The target is an HNH nuclease domain-containing protein from Bacteroidota.

Target sequence: MIKGKNKSFWNEEWKLLVLKNADEKYKYKISNYGRIVSFTKDSENGQLLKLISSQGYKALQYKDKNRKVLSNYIHRLVAEYFLDPPLENQNIVMHIDYNRTNNYYQNLKWGTHRERFDHWKKFKSDWFDNKKQEKPSYSKLTESQVKLLKKKLLDPNRRTRLKIIARQFGVSEMQLHRIKTGENWGHIKV

Starting nanobody, numbered sequentially along the chain: EVQLVESGGGLVQPGRSLTLSCAASGFTVRGNYVGWYRQAPGKQRELVAAIKNGTIRYADSVKGRFTISRDNAKNSIYLQMNSLRPEDTALYYCALREFSSMDILGGVKTYWGQGTQVTVSS

Structure prediction before any mutation:
Amino acid sequence: MIKGKNKSFWNEEWKLLVLKNADEKYKYKISNYGRIVSFTKDSENGQLLKLISSQGYKALQYKDKNRKVLSNYIHRLVAEYFLDPPLENQNIVMHIDYNRTNNYYQNLKWGTHRERFDHWKKFKSDWFDNKKQEKPSYSKLTESQVKLLKKKLLDPNRRTRLKIIARQFGVSEMQLHRIKTGENWGHIKV
Amino acid sequence: EVQLVESGGGLVQPGRSLTLSCAASGFTVRGNYVGWYRQAPGKQRELVAAIKNGTIRYADSVKGRFTISRDNAKNSIYLQMNSLRPEDTALYYCALREFSSMDILGGVKTYWGQGTQVTVSS
């Protein structure tokens, strides 16, 4: 999509994004990472859009035919386009890792209002447990995620770039280095 | 205002085929989530097949046997059901699902047809 930069991640999928209320001149694609490319100005190569933040969530801002400014939340769009359709009572899109900016589709889940409430209670419980133990400042990762992550980082045959792994787990490359060296999560063995 | 009218159900023998149709009015099928659900006696309603923006999904139990399609000009969706089995017996519903992504917690509103009965029996 974007020349001279990471055009697409190796497992990034793109779909035509249809916004019911948008001016028909706007032509967008959305990825399973929550990236948006506009073909409005550059119909051939497209332009990666800068997303706004609202209440800690990422959103796409655009205009309708009457020049009214509208916004659609990225986590809901990604869920709509890349997750299995929800059950009738599953109206909520949750961030599994509690990071509102990590819109990689595997970090998103359709849920019920009850599941959202339980998810929030677990976040609070984990927060209190983290104060009791000396956990890393990046404890948005679970121990299972860290174990999987360490296996990837220590694999001598790994072909996936660190930037991509960081995006998949919703962390920075610096955080990956600290996990690989054992500075963070050193107690998790693989 | 929004109406979904299913047709094409009936009694058929195992191994036979059936085509379900759903005509929509008051709602455009193009670019929206449209699908077929079914409910067998004593069971919860389950997804059979759906279309959203060119992406098609099937329940595992019907993959390779059922085909969903859409005719935007007729504002209609179809379900071609081949190699029917007794466990496919159910009330089949056409559904349109309207997703809202303009609010953080948004909703999913579903419009249902009245359903058409499919019975697969010797």

All structures and binding outcomes here are computed predictions, not experimental measurements.

## Variant 1: Phe99→Tyr

Grafting Phe99→Tyr onto the starting nanobody, the initial reference, loosens its predicted grip. In CDR3, Phe99 rests against the target's Glu80, Pro86 and Trp110. The added hydroxyl may suit this site poorly, but the variant cannot be placed reliably enough to tell.

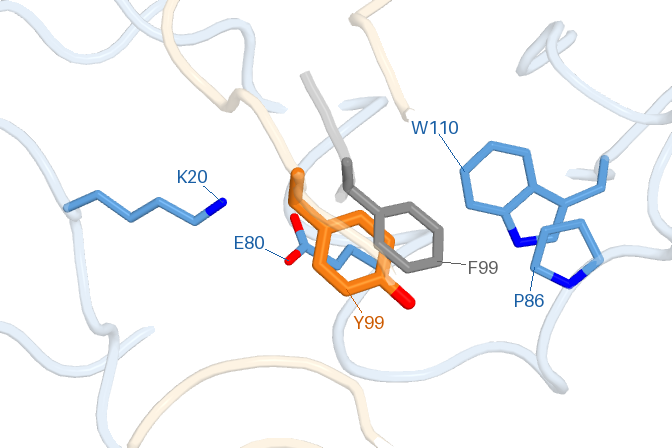
Phe99→Tyr overlaid on the reference pose, with the old side chain gray, the new one orange and target Lys20, Glu80, Pro86 and Trp110 blue. These views use one predicted model apiece and draw its polar contacts as dashes; a bond that most other predictions lack is treated as absent in the text.

## Variant 2: Asp103→Ile

With Asp103→Ile introduced in CDR3, predicted affinity holds about steady. Both side chains only graze target Tyr73 and Arg76. Binder Arg45 gains a salt bridge to target Glu88, and binder Gly106 a backbone hydrogen bond to Arg76, without evident benefit.

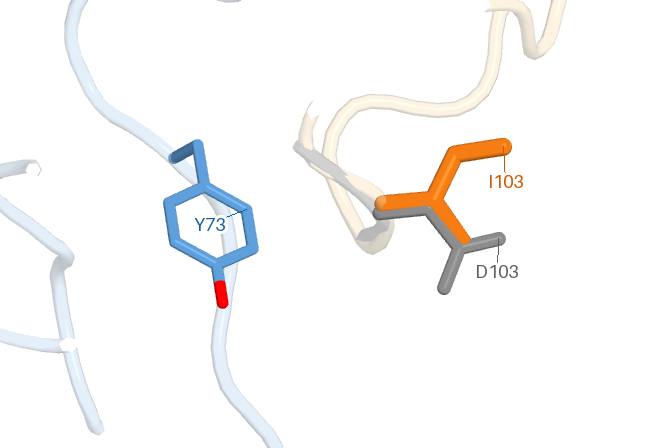
Asp103→Ile beside target Tyr73.

## Variant 3: Asn53→Val

Swap in Asn53→Val and the nanobody is expected to bind much like the reference. This CDR2 position gives up its hydrogen bond and packing with target Tyr81 for a glancing contact with Leu16, suggesting that the amide contributes little.

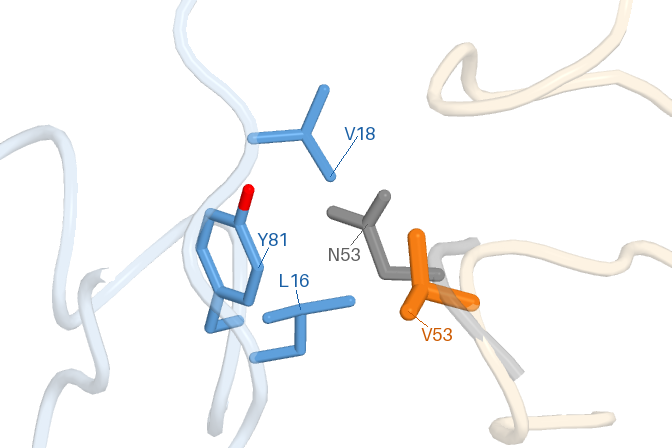
Asn53→Val with target Leu16, Val18 and Tyr81.

## Variant 4: Ile104→Thr

Placing Ile104→Thr in CDR3 leaves the modelled grip essentially unchanged. Threonine loses the packing against target Gln55 and the backbone hydrogen bond to His75, but still lies against Tyr57 and Tyr73. Its similar branched shape may preserve the contact that matters.

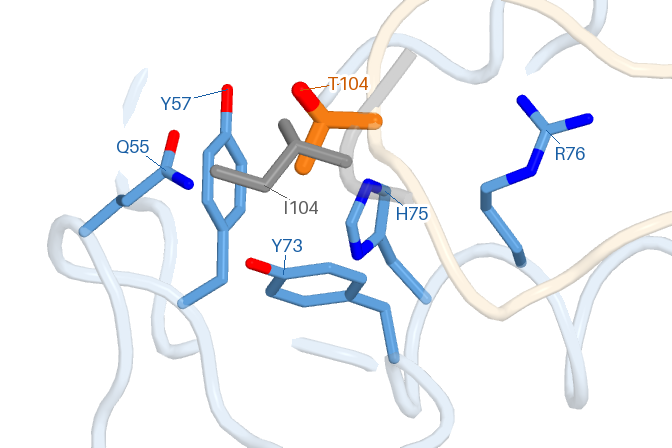
Ile104→Thr among target Gln55, Tyr57, Tyr73 and His75.

## Variant 5: Arg57→Gly

With Arg57→Gly in CDR2, computed affinity falls. Arginine lies along target Asp84 and Pro85 and forms a salt bridge with the aspartate. Removing the side chain plausibly costs these contacts or makes the backbone too flexible, though the variant's pose is uncertain.

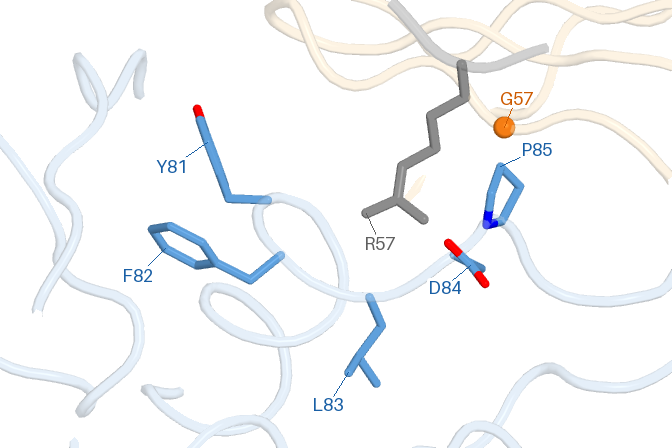
Arg57→Gly near the target stretch from Tyr81 to Pro85.

## Variant 6: Asp103→Ser

Swap in Asp103→Ser and the nanobody becomes a stronger predicted binder, and the new reference. Serine, like aspartate, only skims target Tyr73 and Arg76. Binder Arg45 gains a salt bridge to target Glu88, but the isoleucine variant also forms that bridge and removes the same charge. The contacts therefore do not explain the gain.

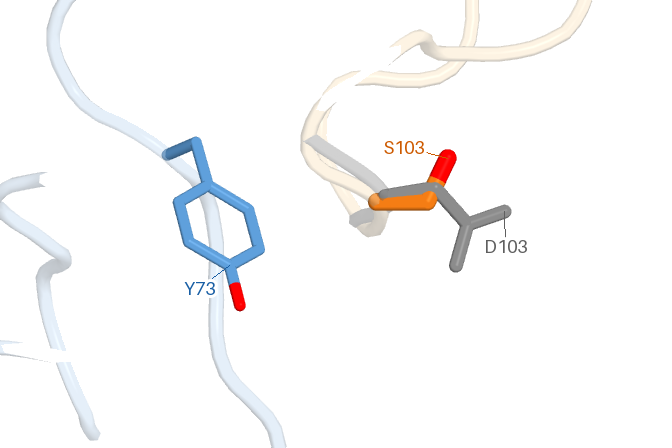
Asp103→Ser beside target Tyr73.

## Variant 7: Arg57→Gln

Grafting Arg57→Gln onto this reference leaves its predicted grip about the same. Here arginine lies against target Asp84, Pro85 and Leu87, hydrogen-bonding to Gln90 and the Pro85 backbone, whereas glutamine merely brushes Pro85. Binder Arg97 also loses hydrogen bonds, but new ones elsewhere, to target Lys20 and Arg76, may compensate. Position 57 appears to need a side chain more than a charge.

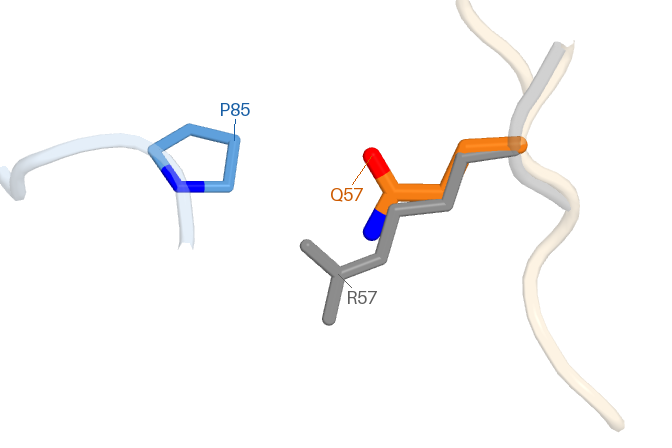
Arg57→Gln near target Pro85, with the reference overlaid on the variant's pose.

## Variant 8: Thr55→Arg

With Thr55→Arg introduced in CDR2, predicted affinity rises, and this variant becomes the reference. Threonine sits against target Asp84 and Pro85, while arginine reaches Phe82 and Leu83 and forms a salt bridge with Asp84. Its length and positive charge probably suit this loop, where an acid adjoins nonpolar residues.

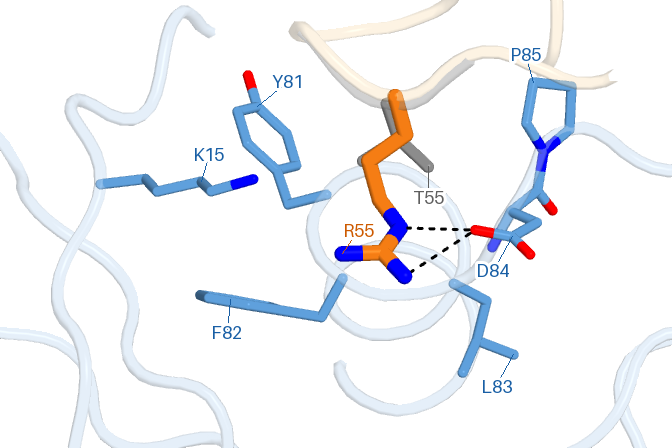
Thr55→Arg with target Lys15 and Tyr81 through Pro85.

## Variant 9: Ile56→Pro

Swap in Ile56→Pro and the modelled binder ends up far weaker. Isoleucine scarcely reaches target Pro85, and proline makes no lasting contact, so the damage is probably indirect. Proline's constrained backbone may reshape CDR2: binder Ala50 loses its packing against Pro85, and binder Arg55 approaches the like-charged target Lys15.

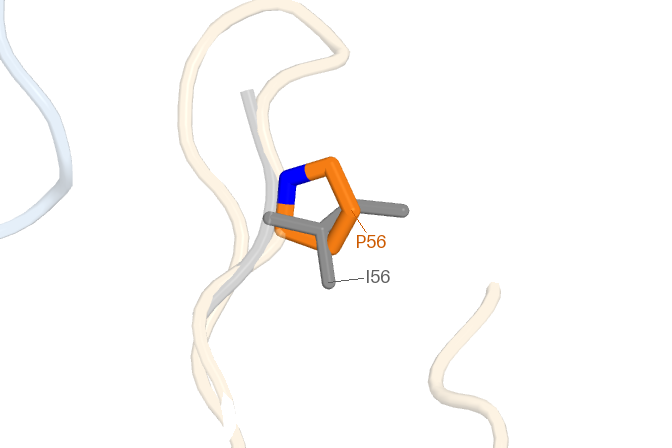
Ile56→Pro, with no target residue near enough to show.

## Variant 10: Ser101→Thr

Adding Ser101→Thr to CDR3 loosens the predicted grip. Threonine keeps serine's hydrogen bonds to target Asn72 and the Tyr73 backbone, and extends its packing from Asn72 and Leu77 to Arg76 and Glu80. The extra methyl may nudge the nanobody aside, since its Arg97 loses hold of target Glu88 and its Arg55 nears target Lys15.

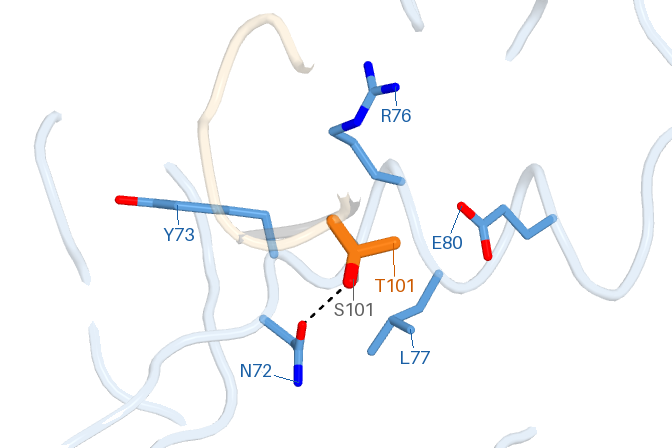
Ser101→Thr among target Asn72, Tyr73, Arg76, Leu77 and Glu80.

## Variant 11: Ile104→Asn

With Ile104→Asn introduced, computed affinity falls sharply. Asparagine stays against target Tyr57 and Tyr73, keeps the backbone bond to His75, and trades packing for a hydrogen bond at Gln55. Given threonine's earlier tolerance, the likely cost is stripping water from a more polar amide beside the aromatic rings.

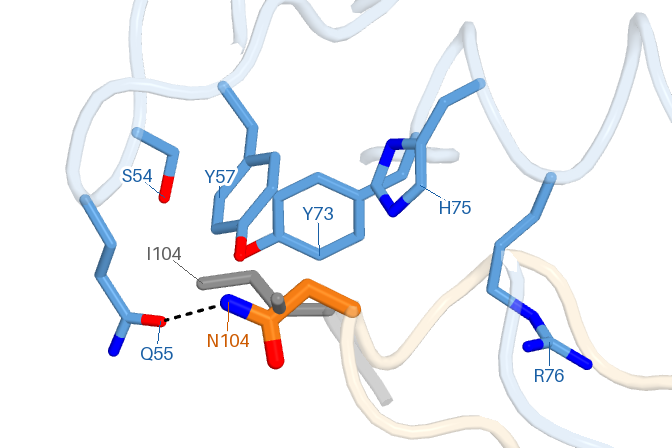
Ile104→Asn among target Gln55, Tyr57, Tyr73 and His75.

## Variant 12: Gly106→Glu

Swap Gly106→Glu into CDR3 and weaker binding is predicted. Glycine hardly meets target Arg76, while glutamate packs and hydrogen-bonds with Asn91. However, binder Ile104 and Leu105 lose their backbone hydrogen bonds to target His75 and Arg76, and a new one from binder Ser103 to Arg76 apparently falls short. Glycine may permit a better-fitting loop shape.

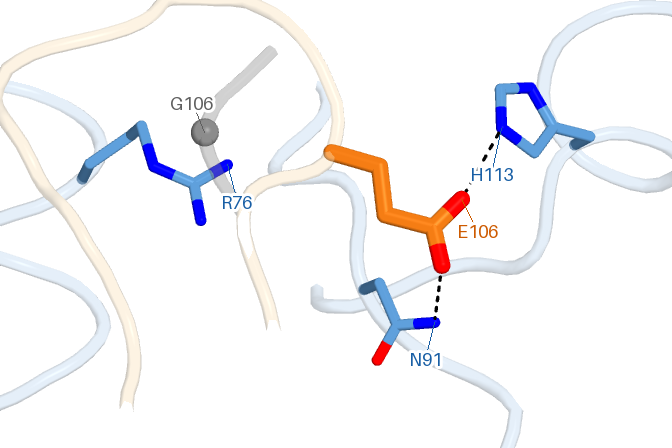
Gly106→Glu with target Arg76, Asn91 and His113.

## Variant 13: Met102→Gln

Grafting Met102→Gln onto the reference makes little difference to its expected grip. This CDR3 position exchanges packing against target Leu70 for faint contacts with Asn21, Tyr62 and Leu70 through Tyr73. Methionine's nonpolar contact seems dispensable.

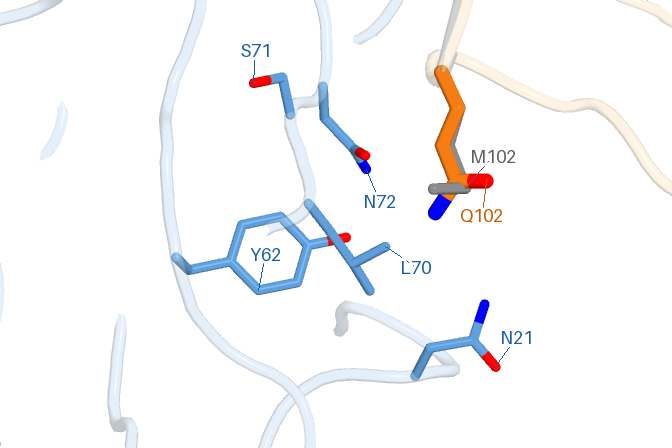
Met102→Gln near target Asn21, Tyr62 and Leu70 through Asn72.

## Variant 14: Leu105→Met

With Leu105→Met in CDR3, modelled affinity stays roughly level. Methionine retains the backbone hydrogen bond to target Arg76 and the packing against Arg116, adding Ile92. Either nonpolar side chain appears to serve, and leucine stays.

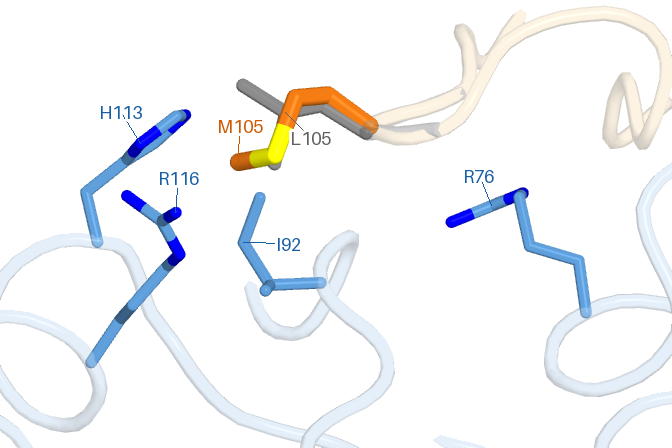
Leu105→Met among target Arg76, Ile92, His113 and Arg116.

## Variant 15: Val108→Ser

Swap Val108→Ser into CDR3 and the result is a stronger predicted binder, which becomes the reference. Valine only leans on target Asn91, whereas serine hydrogen-bonds to it, and binder Arg97 gains a bond to the target's Gln90 backbone. A small hydroxyl side chain plausibly matches this polar patch better.

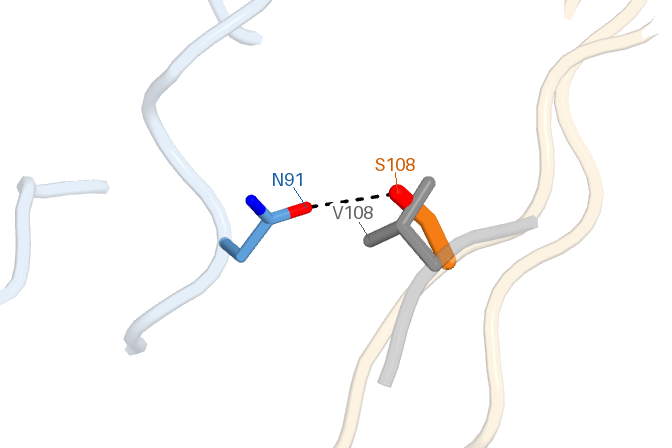
Val108→Ser beside target Asn91.

## The resulting design

The best design combines Thr55→Arg, Asp103→Ser and Val108→Ser. It is predicted to bind far better than the starting nanobody, with moderate confidence in the modelled interface.

Final sequence: EVQLVESGGGLVQPGRSLTLSCAASGFTVRGNYVGWYRQAPGKQRELVAAIKNGRIRYADSVKGRFTISRDNAKNSIYLQMNSLRPEDTALYYCALREFSSMSILGGSKTYWGQGTQVTVSS

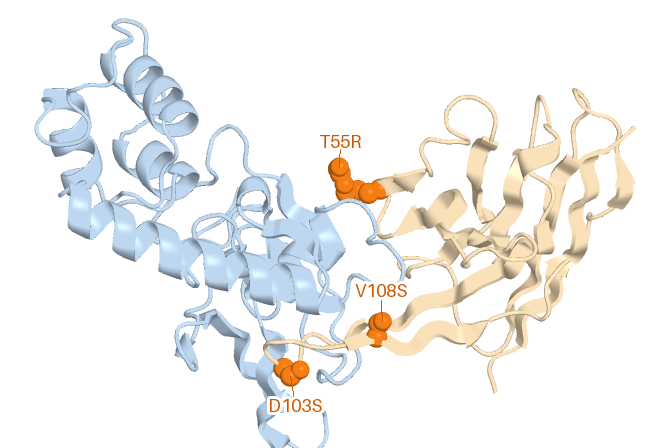
The final complex, with the target pale blue, the binder pale orange and the substituted side chains as orange spheres.

## What the target favors

The predictions favor a binder that holds the target's Asn72–Leu77 stretch through CDR3 backbone hydrogen bonds, with small residues at binder positions 101 and 106 and serine at 103. Binder Phe99 suits target Pro86 and Trp110, while isoleucine or threonine at 104 suits target Tyr57 and Tyr73. Polar partners complete the fit: binder Arg55 for target Asp84, and binder Ser108 for target Asn91. Binder positions 53, 102 and 105 allow some latitude, and 57 accepts arginine or glutamine.

In the binder, the predictions disfavor proline at 56, glycine at 57, tyrosine at 99, threonine at 101, asparagine at 104 and glutamate at 106. An added local contact seems a poor bargain when it disturbs hydrogen bonds elsewhere in the interface.